Biochemist: The target is the probable bacterial chemoreceptor glutamine deamidase CheD: MGVNLTVGMGEIQVVRGAGNVLTALGLGSCVGVCLYDPLTRVAGMVHVVLPKSQASKTGELPGKFADTAIPAIVQRMVEQGASVSRLKAAIAGGAQLFQFGVSSSLDVGARNAEAVIIALREAGIPLQAKDVGGSAGRTLRLISDNGLIVVRTIGGAERELAVLGNILASSGVAA

The starting nanobody is: EVQLVESGGGLVQAGGSLRLSCVASGITIEDSIMAWYRQPPGNERDWVATIAGTRTSYADSVKGRFTVSRDNAKNTLYLQMNSLEPEDTATYYCWDFLRGIWGQGTLVTVSS

Folding the sequences together gives this model.
Amino acid sequence: MGVNLTVGMGEIQVVRGAGNVLTALGLGSCVGVCLYDPLTRVAGMVHVVLPKSQASKTGELPGKFADTAIPAIVQRMVEQGASVSRLKAAIAGGAQLFQFGVSSSLDVGARNAEAVIIALREAGIPLQAKDVGGSAGRTLRLISDNGLIVVRTIGGAERELAVLGNILASSGVAA
Amino acid sequence: EVQLVESGGGLVQAGGSLRLSCVASGITIEDSIMAWYRQPPGNERDWVATIAGTRTSYADSVKGRFTVSRDNAKNTLYLQMNSLEPEDTATYYCWDFLRGIWGQGTLVTVSS
């Protein structure tokens, strides 16, 4: 019997094996990050809220900021038996839900998505798919059986974003 | 108690090569995420290369010229730098991704 876990703002959840589902509900400007190791079926999700931590502030959840969230979730997944060389990623969220006549430079959603993409690239984790930006909120689910990731826009139908369990030559190291 | 110690920096003419080393102690770098960053004089630290388990990745500015590797038996990370350009002048740091630990840095100066 598996578990269904909701991943709240700034939270990290990691599960191992088939039958588990991780869900980030109501992603507005936040970005849900899914990581998966196809061999061990270790699946992780983090709900990123802001692009960068501040050195003068301590005690914040590491999952809250893109720059601290990626190291933290990878560490948790490795503790569950995942290998860094097999991790694959997909992300969703980063919408701009409210517009107040302010310039696009204040678009927290876009800044969150960009910061997550940079953190993943610098960690050497391939990003297989993304569904970011726009003006609509999203719900993101990661199914541990095969790394299936589905996204639902508020008011819309569920659709497939990626299957991270597919072992394709995306890294350039395929046999 | 974890330490990263870089070496191998120095003065080199444009077009030349250097190999940087980063010896780790207090951790095992096998199956880890390790990276090289550089800080040009008066600028912010820039990402150069990452090795994640067996996967490698590079900043666009160094791709094809630099190679990151590791020797697990020596617990040492390497950066082979070829076809060096004056723009590669920087202090080079190794970095342990999971622990957020930096080395002290090694200076590379590329003269024209």

Structural biologist: All structures and binding effects here are computed, and only experiments could confirm them.

Biochemist: Numbering sequentially along each chain, what do the nanobody replacements S32H and L98R do?

Structural biologist: They make a far poorer predicted binder. Originally, CDR3's Leu98 rests against the target's helical Val74 and Gln75, while CDR1's Ser32 grazes target Val84. The mutant has no reliable pose. A charge beside Val74 may be unwelcome, but either replacement could be responsible.

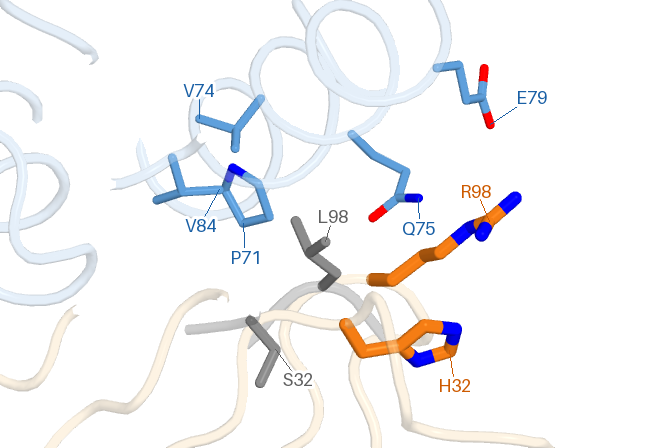
L98R and S32H near target Val74, Gln75 and Val84, with old side chains gray, new ones orange and target residues blue. In every panel, a dashed line is a polar contact in that particular model; the text goes by what most predictions agree on, which may be fewer bonds.

Biochemist: What about S32V with A52S?

Structural biologist: That mutant is a poorer predicted binder than the start. Position 32 still brushes target Val84, and CDR2's position 52 still skims target Val84, Ser85, Ala123 and Gly124, so the contacts don't explain the decline.

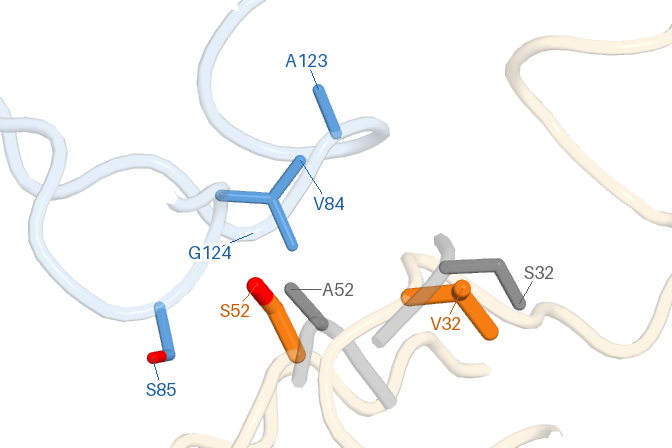
A52S and S32V with target Val84, Ser85, Ala123 and Gly124.

Biochemist: And I33L with S57T?

Structural biologist: A much poorer predicted binder results, with no dependable placement. CDR1's Ile33 normally nestles against target Val84 and Ala123, while CDR2's Ser57 lightly touches target Arg121 and Gly124. Leucine's different branching may fit that hydrophobic patch badly, though threonine could also contribute.

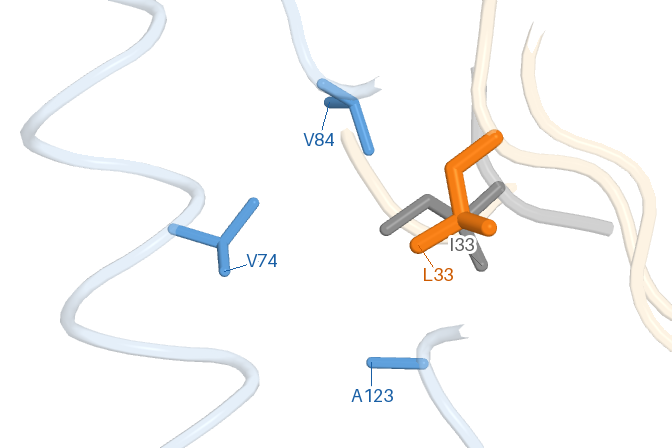
I33L with target Val74, Val84 and Ala123.

Biochemist: How do D31N and L98I fare?

Structural biologist: They give a better predicted binder, which becomes the running best. In CDR1, Asp31 only grazes target Val84, whereas neutral Asn31 also brushes Ala82 and Ser83. Ile98 keeps leucine's contacts with target Val74 and Gln75, although binder Phe97 loses its own with Val74. Neither replacement can take sole credit.

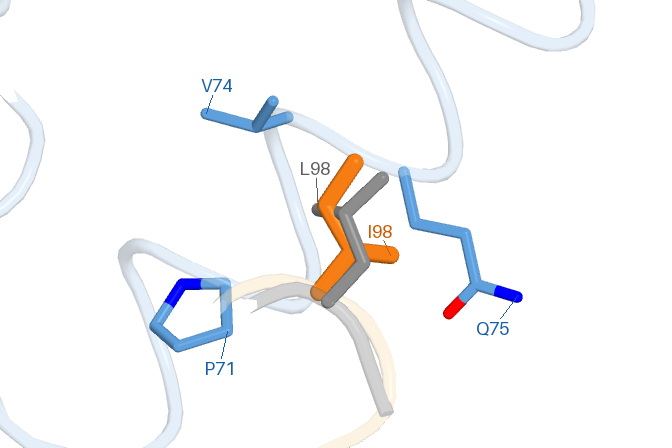
L98I with target Pro71, Val74 and Gln75.

Biochemist: What does G100R do?

Structural biologist: This is a better predicted binder, and the replacement is kept. CDR3's Gly100 has no lasting target contact, but arginine reaches the target helix, lying against Pro71 and forming a salt bridge with Asp67. That plausibly outweighs a lost hydrogen bond between binder Tyr58's backbone and target Arg121.

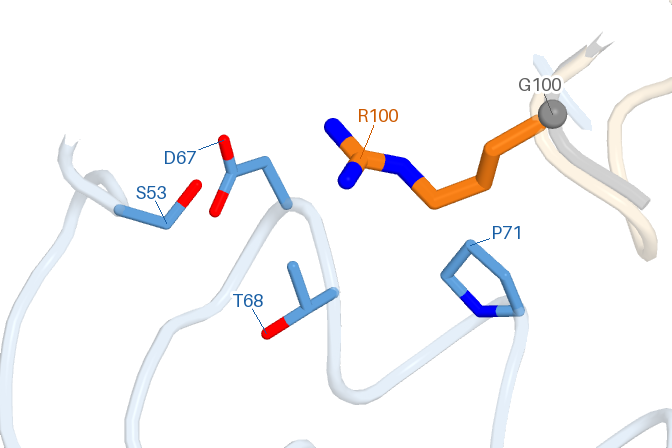
G100R with target Asp67, Thr68 and Pro71.

Biochemist: How does R55T fare?

Structural biologist: It is a far poorer predicted binder, with no reliable pose. In the running best, CDR2's Arg55 hydrogen-bonds to the backbone of target Val84, Ser85 and Leu87, and lies against Ser85 and Pro126. Threonine presumably lacks the reach and multiple donors that this network needs.

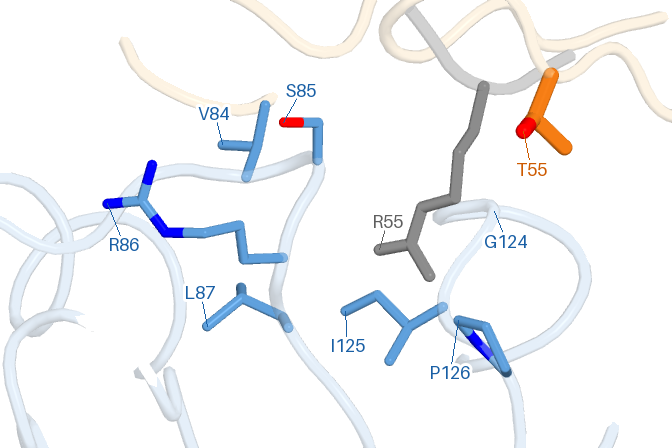
R55T with target Val84, Ser85, Leu87 and Pro126.

Biochemist: And S57Y?

Structural biologist: The mutant is a far poorer predicted binder than the running best. Tyrosine turns serine's light touch on target Gly124 into packing and a hydrogen bond to its backbone, yet binder Arg100 loses its salt bridge with target Asp67. Perhaps accommodating the ring shifts the nanobody.

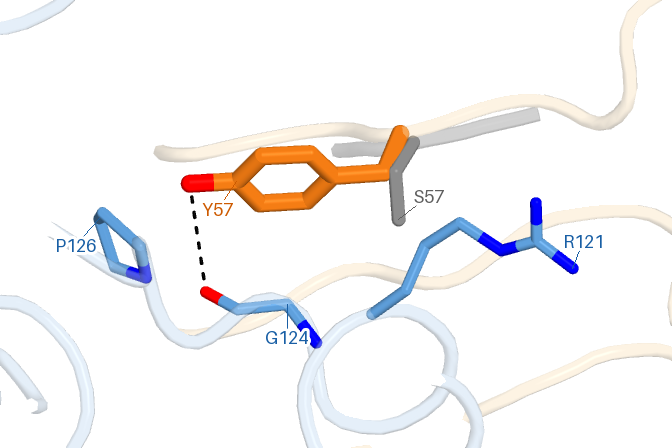
S57Y with target Arg121, Gly124 and Pro126.

Biochemist: What happens with R55P?

Structural biologist: It makes a much poorer predicted binder. Arginine's hydrogen bonds vanish and the nanobody docks differently, with Pro55 against target Val150, Arg159 and Glu160. Proline cannot donate hydrogen bonds, so the original site probably loses an anchor.

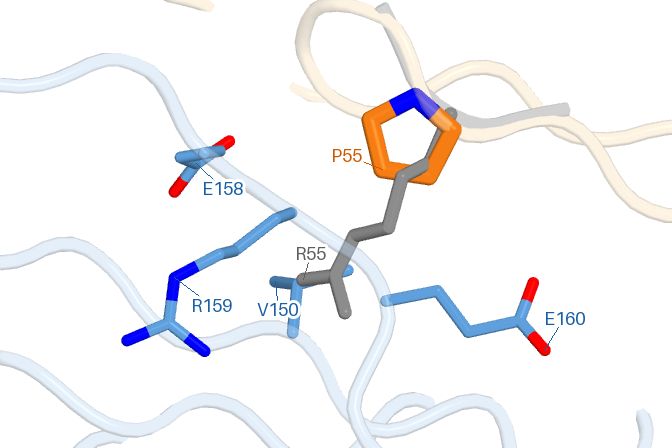
R55P with target Val150, Arg159 and Glu160, the old binder overlaid on the mutant's pose.

Biochemist: How about N31S with S57F?

Structural biologist: Together they yield a far poorer predicted binder. In the running best, Asn31 now hydrogen-bonds to target Val84's backbone, while serine merely grazes that residue. Phe57 presses on target Gly124, and binder Arg100 loses its salt bridge. The resemblance to tyrosine suggests trouble with bulk at 57, though N31S may matter too.

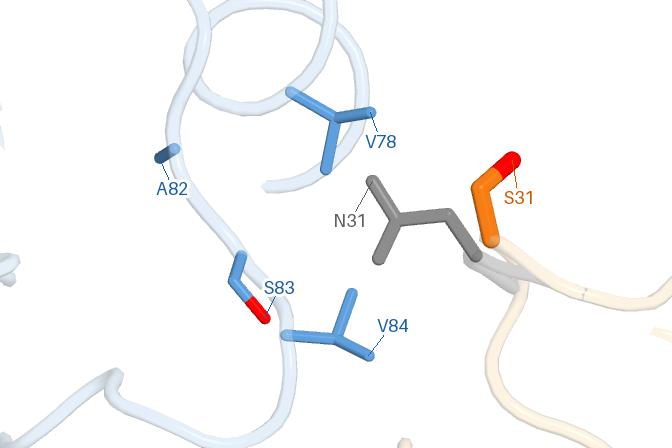
N31S with target Ala82, Ser83 and Val84.

Biochemist: And N31L with T54S?

Structural biologist: Predicted binding is about the same, so the running best stays. Leucine gives up the hydrogen bond to target Val84, and CDR2's position 54 loses its faint contact with target Ser85. Neither interaction appears essential.

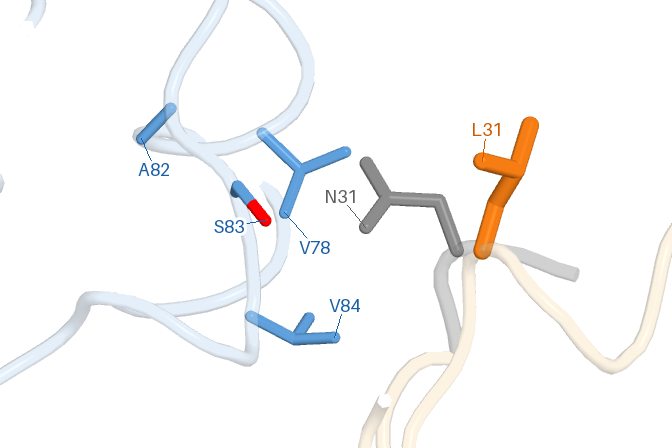
N31L with target Ala82, Ser83 and Val84.

Biochemist: What comes of R55D with S57I?

Structural biologist: That is a far poorer predicted binder, without a trustworthy pose. Short, negative aspartate cannot donate arginine's hydrogen bonds to the target backbone, and isoleucine adds bulk where serine sits near target Gly124. Their effects can't be separated.

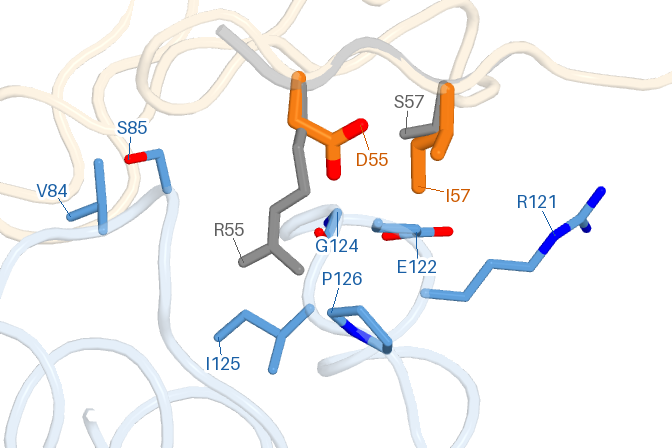
R55D and S57I overlaid on the earlier pose, with target Val84, Ser85, Gly124 and Pro126.

Biochemist: What does T54D do?

Structural biologist: It gives a comparable predicted binder, so the running best is unchanged. Aspartate, like threonine, only skims target Ser85, suggesting a tolerant position at the interface's edge.

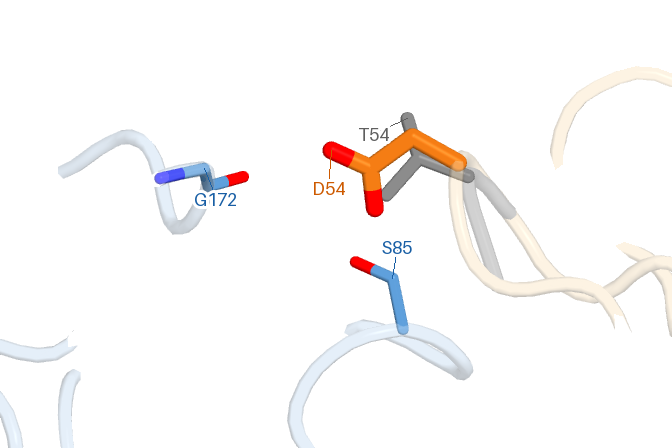
T54D with target Ser85 and Gly172.

Biochemist: What about M34L with T54D?

Structural biologist: The pair makes a better predicted binder, and both are carried forward. CDR1's position 34 has no persistent target contact with either side chain, Asp54 still skims target Ser85, and binder Asn31 gains packing against target Val84. Since T54D alone changes little, Leu34 may help indirectly by adjusting CDR1, alone or together with Asp54.

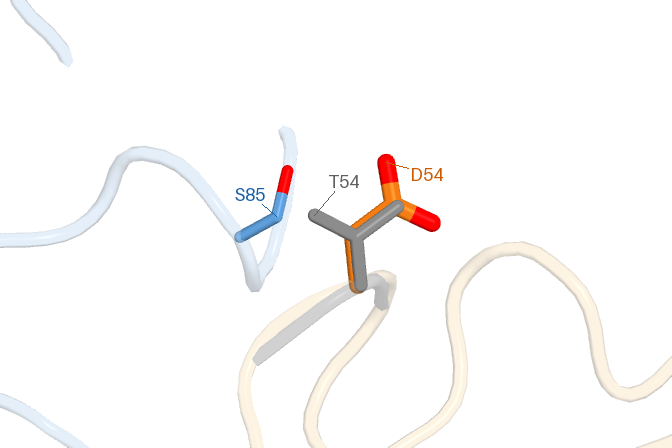
T54D beside target Ser85.

Biochemist: How do I33P and R55I fare?

Structural biologist: They produce a far poorer predicted binder that sits differently. Position 33 trades target Val84 and Ala123 for Ile143, while Ile55 meets target Leu148, Val150, Arg159 and Glu160 in place of arginine's backbone partners. Either loss could dislodge the nanobody.

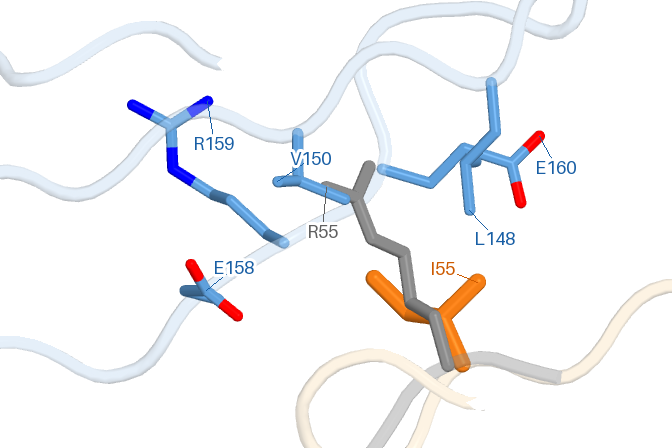
R55I with target Leu148, Val150, Arg159 and Glu160, the old binder overlaid on the mutant's pose.

Biochemist: And R100K?

Structural biologist: Lysine makes a much poorer predicted binder. In this running best, Arg100 rests on target Pro71 without a steady salt bridge, and lysine keeps that contact, so the contacts don't explain the drop. Positive charge alone seems insufficient.

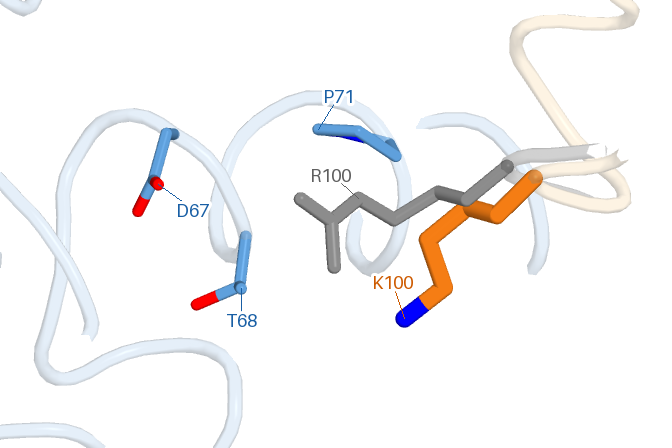
R100K with target Asp67, Thr68 and Pro71.

Biochemist: What about R55F with I98L?

Structural biologist: This mutant is a far poorer predicted binder, with no reliable placement. Phenylalanine cannot supply arginine's hydrogen bonds. Leu98 fits against target Val74 and Gln75 in the starting design, so R55F is the likelier cause, though it isn't isolated.

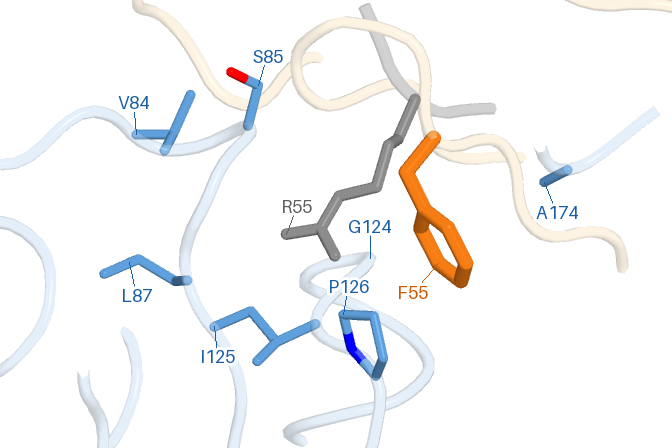
R55F with target Val84, Ser85, Leu87 and Pro126.

Biochemist: Which design comes out best overall?

Structural biologist: The one carrying D31N, M34L, T54D, L98I and G100R, a far better predicted binder than the start, with a confidently modelled interface: EVQLVESGGGLVQAGGSLRLSCVASGITIENSILAWYRQPPGNERDWVATIAGDRTSYADSVKGRFTVSRDNAKNTLYLQMNSLEPEDTATYYCWDFIRRIWGQGTLVTVSS

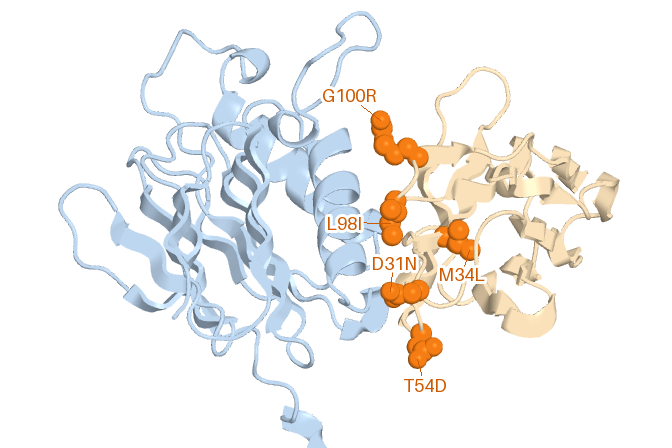
The final complex, with target pale blue, binder pale orange and side chains that differ from the start as orange spheres.

Biochemist: So what does this target want from a binder?

Structural biologist: The predictions favor arginine at 55, donating hydrogen bonds to the backbone of target Val84, Ser85 and Leu87, and arginine at 100, against target Pro71. They favor hydrophobic side chains on the target's helices: binder Ile33 on Val84 and Ala123, binder Phe97 on Ile70, Pro71 and Ala123, and binder Ile98 on Val74 and Gln75. The binder's Tyr37, Trp47 and Thr50 surround target Glu122, though they, like Phe97, are never varied.

Binder positions 31 and 54 look more forgiving, and leucine is favored at 34 alongside Asp54. The predictions argue against replacing Arg55, swapping Arg100 even for lysine, or enlarging Ser57.